User: The target is a UspA domain protein from Actinomycetota.

Target sequence: MSIVLGYDESPGAQRALAQAVDIARLLGETLVVVYADEPPSRMGEEFTAHTEALAERGRHALSDATAIAQAAGVSVKVELVSERPAQALLDVADRCDARLIVVGTYGESPLRSAILGSTPHKLLHWSSRPVLCVPPPAQEPG

Starting nanobody, numbered sequentially: QVQLVESGGGLVQAGGSLRLSCAASGSIVSTYNMGWYRQAPGKQRELVAAILTNGNTAYADSVKGRFTLSRDNAKNTVYLQMNSLKPEDTAVYYCNVVGSSGYWGQGTQVTVSS

Modelled complex:
Amino acid sequence: MSIVLGYDESPGAQRALAQAVDIARLLGETLVVVYADEPPSRMGEEFTAHTEALAERGRHALSDATAIAQAAGVSVKVELVSERPAQALLDVADRCDARLIVVGTYGESPLRSAILGSTPHKLLHWSSRPVLCVPPPAQEPG
Amino acid sequence: QVQLVESGGGLVQAGGSLRLSCAASGSIVSTYNMGWYRQAPGKQRELVAAILTNGNTAYADSVKGRFTLSRDNAKNTVYLQMNSLKPEDTAVYYCNVVGSSGYWGQGTQVTVSS
Repeated sequence: MSIVLGYDESPGAQRALAQAVDIARLLGETLVVVYADEPPSRMGEEFTAHTEALAERGRHALSDATAIAQAAGVSVKVELVSERPAQALLDVADRCDARLIVVGTYGESPLRSAILGSTPHKLLHWSSRPVLCVPPPAQEPG
Repeated sequence: QVQLVESGGGLVQAGGSLRLSCAASGSIVSTYNMGWYRQAPGKQRELVAAILTNGNTAYADSVKGRFTLSRDNAKNTVYLQMNSLKPEDTAVYYCNVVGSSGYWGQGTQVTVSS
């Protein structure tokens, strides 16, 4: 069985990576890191630009995540997916029979810290597997 | 502007020690996973040590047991203590947010003579 992580450059995803690596290490399971971004609905220049940008961003992010997981002694696989993040995570989780899907709770919006992002919101409605939503850090006691 | 400034490099004999510092602007050090990277001439930049937001650390096999990464959130600084230095550790050392495709500082040169 595997631990599936939704990953990108956001602070929430950074915290989720830290937790997913720790859980995978403790359970002795493979970490599957998924970098996904929704393609535009139209074919042509926008689609090509999206595909190239996804490949570039994904290569950098997944390379570092791989290095971190390997250094922690965790077996790791990576997925670069041109699809909506929640759908990509569901598809990968089904393919690898995931024990757990790990995501951050929201993006970097300073306006509403309690708002659940679209990815964890969709996963809570559609996933038949446990979902771990990693919150922002608690306020540090003085 | 986001800034990451590396310092503490120098020339040292094999077996010696150096302590590198990475001063960051804002709360980057407490918000993100932070990494130390190195690049020797003609080689690709490689991750050598990382400290995660949950406090766990990870080290490349080539430096495990010799290098220690630490973080001081109050000073927005990460440190790399390098002990038992070897000539193959000679490189420019950089710090950055893990997974970043963006900003790289000037780095700090570490030269280990035999």

Advisor: All structures and binding effects here are computed predictions, and none has been measured.

User: What does the nanobody mutation N54→V in CDR2 do?

Advisor: It is predicted to be very harmful. In the starting design, N54 rests against the target's A18 and hydrogen-bonds to its backbone, whereas the valine mutant has no reliable docked position. Valine is branched and its side chain cannot hydrogen-bond, so this spot may need something polar. The starting design remains the baseline.

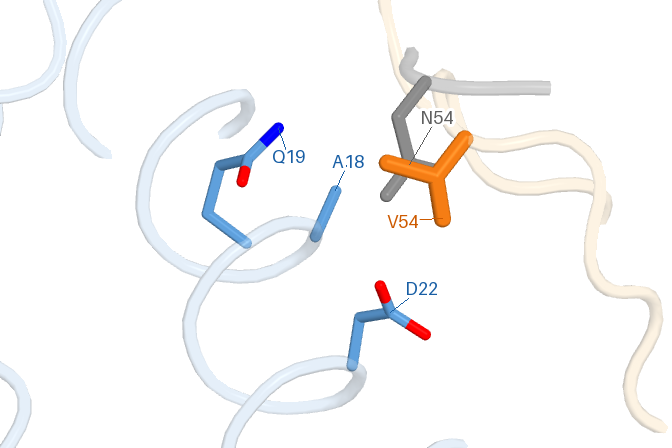
N54→V beside target A18, Q19 and D22, with the old side chain gray, the new one orange and target residues blue. Each close-up shows one of several predicted models, with close polar atoms joined by dashes; the text counts only contacts that most of the models share.

User: What about L52→I, also in CDR2?

Advisor: This mutant is far less likely to bind, by the model, and is dropped. L52 packs against the target's A18 and I68, but with isoleucine the nanobody cannot be placed with confidence. The two are equally large and hydrophobic, so shape is the likely issue: isoleucine branches closer to the backbone.

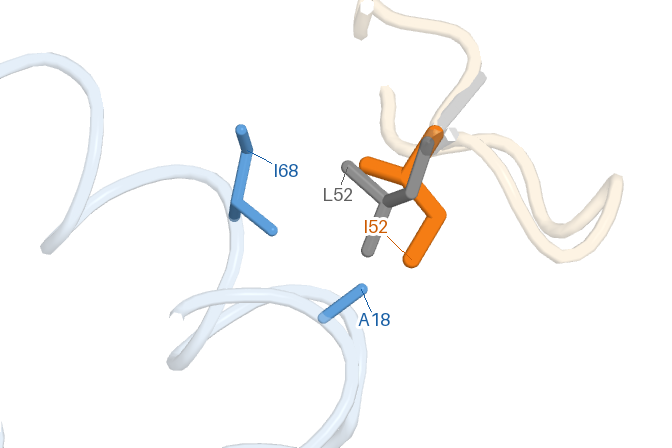
L52→I near target A18 and I68.

User: How does S101→R in CDR3 fare?

Advisor: It is predicted to be harmful, so serine stays. S101 touches the target's H60, and arginine keeps that contact while also reaching the target's R57. That puts two positive charges together, which may cost more than the added contact provides.

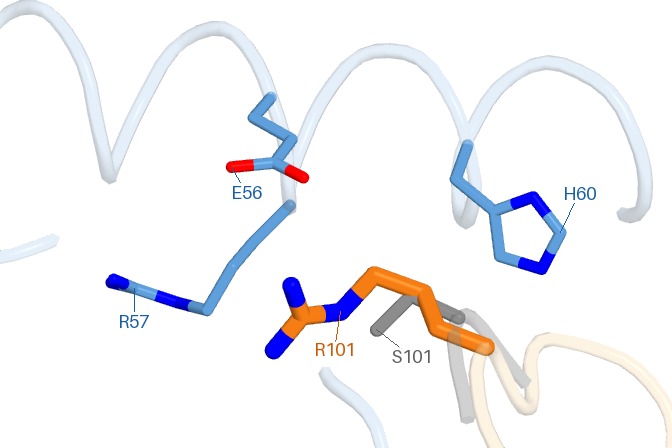
S101→R with target E56, R57 and H60.

User: And N56→H in CDR2?

Advisor: By the model, this mutant is less likely to bind, and the baseline stands. N56 hydrogen-bonds to the target's D22, while histidine only grazes D22 and R25. The bulkier ring seems unable to put a donor where the carboxylate can use it.

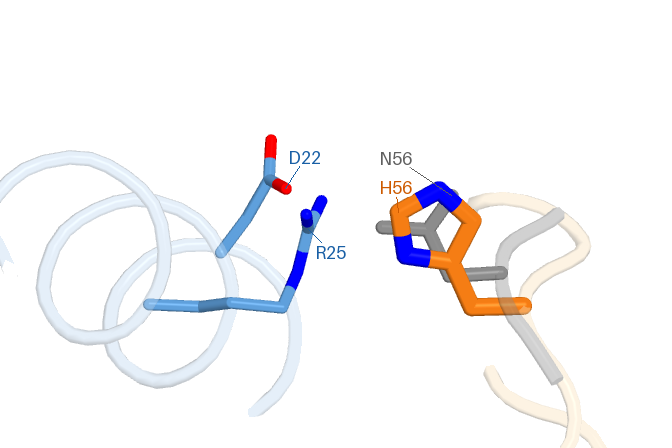
N56→H next to target D22 and R25.

User: What happens with N56→S together with V98→G in CDR3?

Advisor: The pair is predicted to be helpful and becomes the baseline. Serine keeps the hydrogen bond to target D22 with a shorter side chain. V98 packs on target D64 and I68 and bonds to Q14 through its backbone, whereas glycine only brushes Q14.

Contacts also change elsewhere. The nanobody's Y37 lets go of D64 and its A50 leaves I68, but its L47 gains I68, L52 gains V21 and A58 gains A72. Smaller side chains may let it settle differently against the target's helices, though this mutant alone cannot divide the credit between the two mutations.

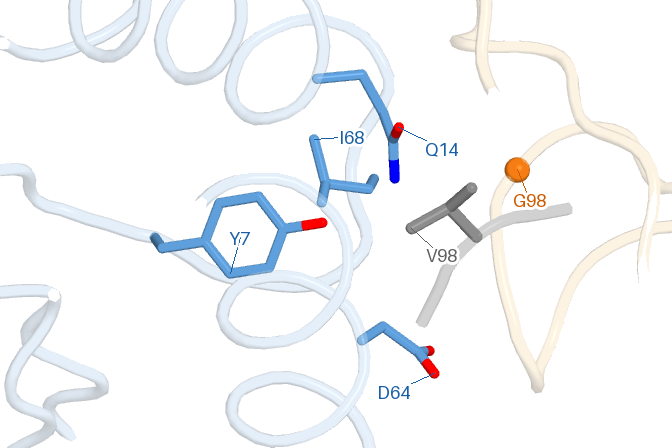
V98→G with target Y7, Q14, D64 and I68.

User: What does N33→H in CDR1 do on that baseline?

Advisor: The model makes binding much less likely, and N33 is kept. Its amide lies against the target's Q14 and hydrogen-bonds to it, while the histidine mutant yields no trustworthy pose. A ring probably cannot reproduce that bonding geometry in the same space.

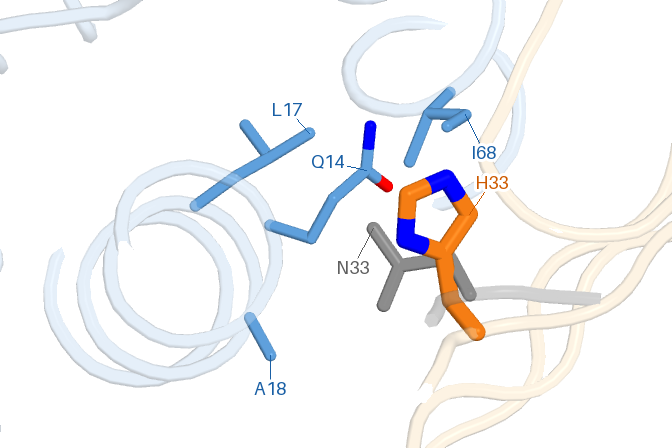
N33→H, laid onto the baseline's pose, among target Q14, L17, A18 and I68.

User: How about G98→R with S100→T, both in CDR3?

Advisor: Together they are predicted to be strongly harmful, and neither is carried forward. In the baseline, G98 makes only light contact with target Q14, and S100 bonds to target D64 through both backbone and side chain. The mutant has no convincing placement. Arginine may be too large, or threonine's extra methyl may disturb the bonds to D64, but the two effects cannot be separated.

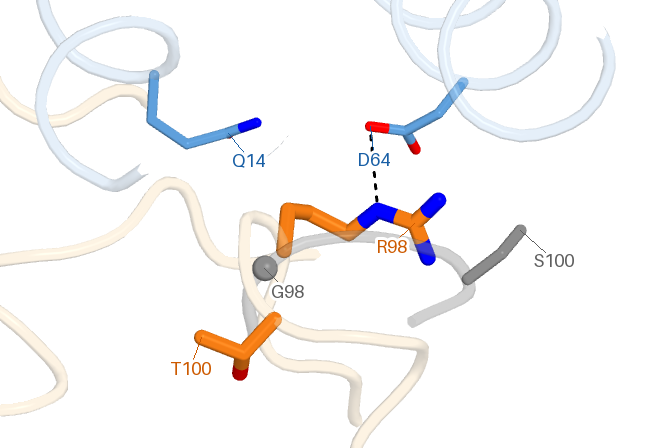
G98→R and S100→T near target Q14 and D64.

User: What is the effect of N54→D?

Advisor: This mutant is much less likely to bind, by the model, so the baseline holds. N54 now hydrogen-bonds to the target's D22 as well as to the A18 backbone, and with aspartate no dependable complex emerges. Aspartate has nearly the same shape but replaces a donor with a negative charge, which D22 would be expected to repel.

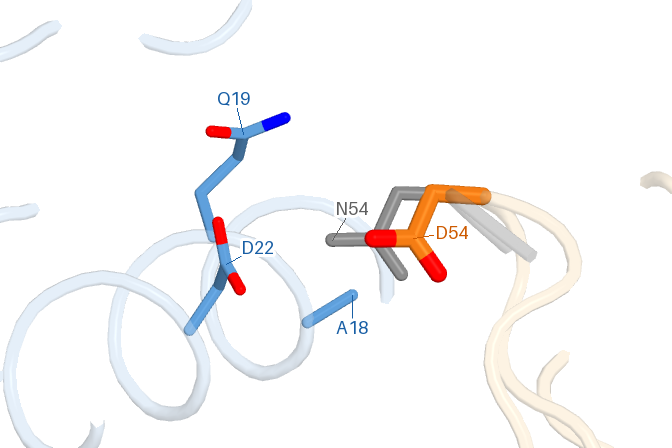
N54→D with target A18, Q19 and D22.

User: And T53→P in CDR2?

Advisor: It is predicted to do substantial harm and is set aside. T53 packs on the target's R15. Proline touches both R15 and Q14, and the nanobody's N33 picks up target I68. However, the neighbouring L52 loses V21, and N54 loses its bond to the A18 backbone. Proline's rigid ring may bend the loop enough to unseat the residues on either side.

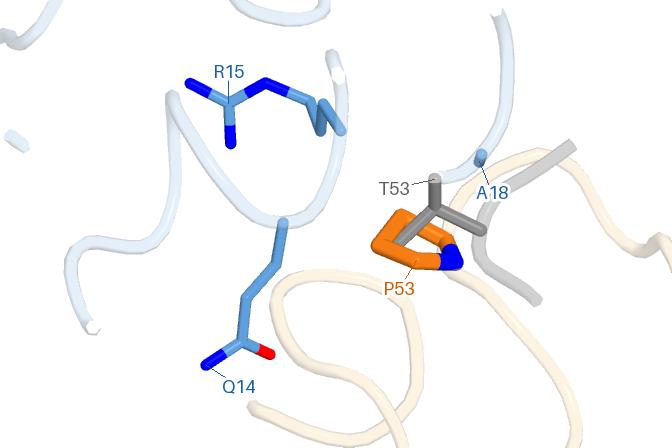
T53→P beside target Q14, R15 and A18.

User: What about Y32→E in CDR1 combined with Y59→G in CDR2?

Advisor: The combination is less likely to bind, by the model, and both tyrosines stay. Y32 packs on the target's P11, while glutamate makes only glancing contact with P11 and Q14. Position 59 keeps its backbone-to-backbone bond with target A71, which needs no side chain. Elsewhere, the nanobody's bonds from N54 to D22 and from S101 to E9 disappear. Losing an aromatic ring against proline is a plausible cost, but glycine could also loosen CDR2.

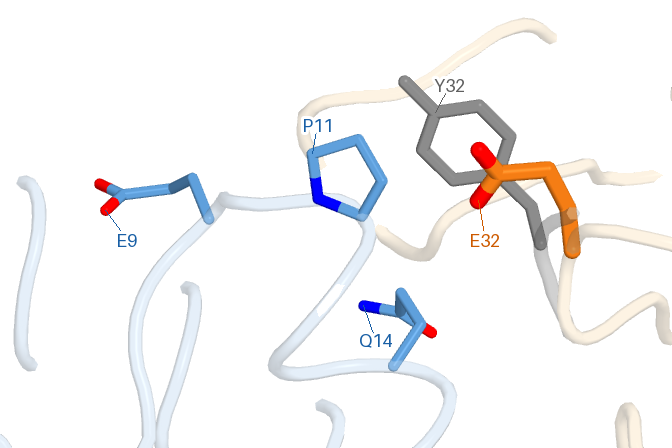
Y32→E near target E9, P11 and Q14.

User: How do N54→K and Y59→F do together?

Advisor: They are predicted to be very harmful, leaving the baseline unchanged. Lysine bonds to the target's Q19 and gives up asparagine's contacts with A18 and D22, and the nanobody's N33 loses a hydrogen bond to Q14. Phenylalanine preserves the backbone bond to target A71. The contacts suggest that lysine is too long to use the nearby D22 despite its opposite charge, although neither mutation is tested alone.

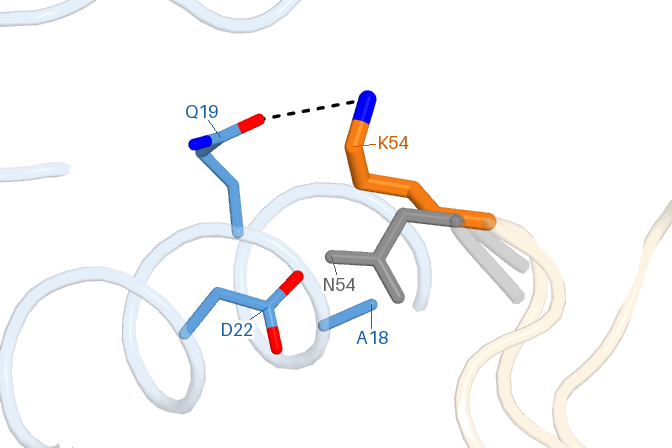
N54→K with target A18, Q19 and D22.

User: What does N54→S do?

Advisor: This mutant is more likely to bind, by the model, and takes over as the baseline. Serine keeps the hydrogen bond to target D22 and drops both of asparagine's contacts with A18, so those are evidently dispensable. Fewer contacts do not by themselves explain a gain. Taken with valine, aspartate and lysine, the result suggests that this position suits a small, neutral hydrogen-bond donor.

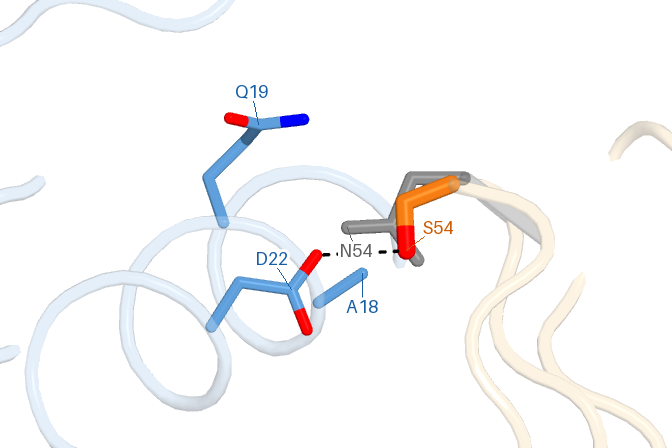
N54→S alongside target A18, Q19 and D22.

User: What if S54→N is combined with G98→V?

Advisor: The pair is predicted to be highly harmful, so S54 and G98 remain. Asparagine returns to target A18 but lacks serine's bond to D22. Valine keeps the backbone bond to target Q14 that glycine makes in this baseline, and packs on D64 and I68 again.

The whole pose shifts. The nanobody's Y37 regains D64 and T31 touches P11, while L52 loses V21 and the backbone bonds from Y59 to A71 and S100 to D64 break. Asparagine with G98, the previous baseline, falls less far behind, which suggests that valine adds to the damage, perhaps by propping the nanobody in a poorer orientation.

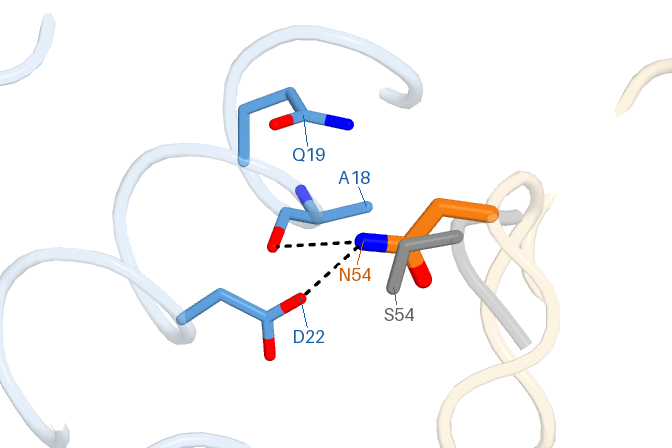
S54→N near target A18, Q19 and D22.

User: How does L52→F turn out?

Advisor: Binding is far less likely, by the model, and leucine is retained. L52 sits among the target's A18, V21 and I68, and the phenylalanine mutant finds no credible pose. Since isoleucine is also poorly tolerated, this patch appears to select for leucine's size and shape as well as its hydrophobicity.

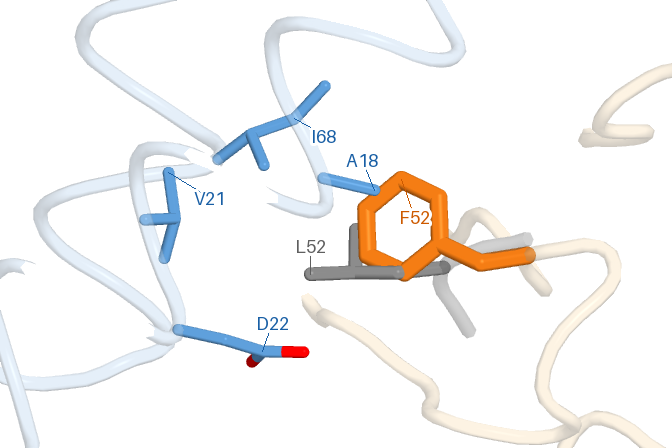
L52→F among target A18, V21, D22 and I68.

User: And T53→P, now with serine at 54?

Advisor: It is again predicted to be very harmful and is not adopted. T53 still packs on target R15, but this time the proline mutant cannot be docked reliably. Its poor showing beside either asparagine or serine fits the idea that proline distorts the loop itself.

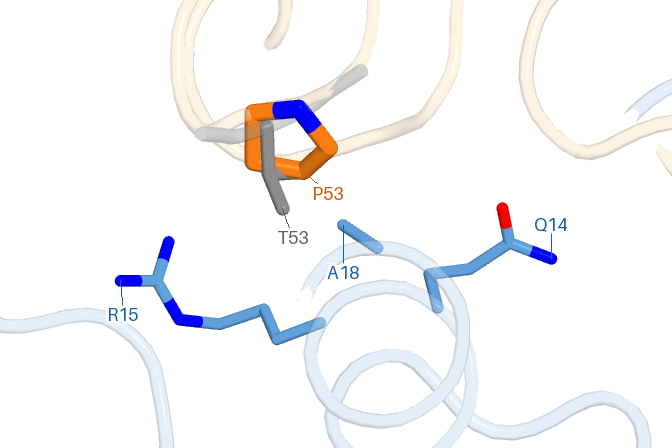
T53→P, laid onto the baseline's pose, with target Q14, R15 and A18.

User: Which design comes out best, and what does this target want from a binder?

Advisor: The best carries N54→S, N56→S and V98→G. By the model, it is far more likely to bind than the starting design, and its interface is predicted with confidence.

Its sequence is: QVQLVESGGGLVQAGGSLRLSCAASGSIVSTYNMGWYRQAPGKQRELVAAILTSGSTAYADSVKGRFTLSRDNAKNTVYLQMNSLKPEDTAVYYCNVGGSSGYWGQGTQVTVSS

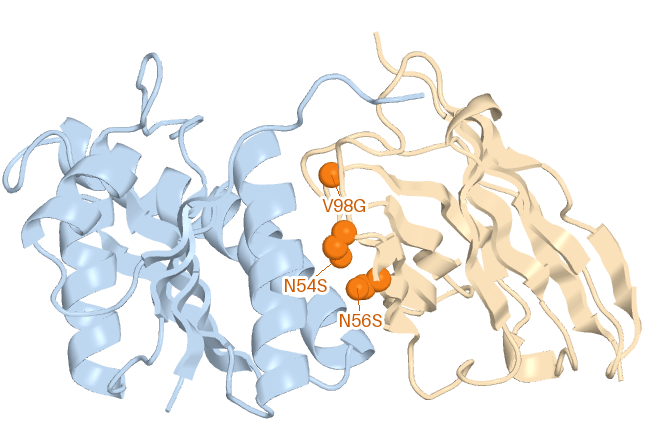
The final complex, with the target pale blue, the nanobody pale orange and the side chains that differ from the start as orange spheres.

The predictions favor a close hydrophobic fit bordered by compact polar residues. On the nanobody, leucine at 52 fits the target's A18, V21 and I68, while L47 and A58 cover A67, I68, A71 and A72. Small neutral donors at 54 and 56, here both serine, suit target D22. Asparagine at 33 and the backbone of glycine at 98 hold target Q14, and S100 bonds to D64. T53 lies on target R15, Y32 lies on P11, and the backbone at 59 pairs with A71.

The predictions disfavor reshaping L52, proline at 53, histidine at 33 or 56, a branched hydrophobic or acidic residue at 54, and arginine at 101. Lysine at 54 and larger side chains at 98 also look unfavorable, though that evidence comes from paired mutations. Extra contacts alone are a poor guide, since the favored design comes entirely from making side chains smaller.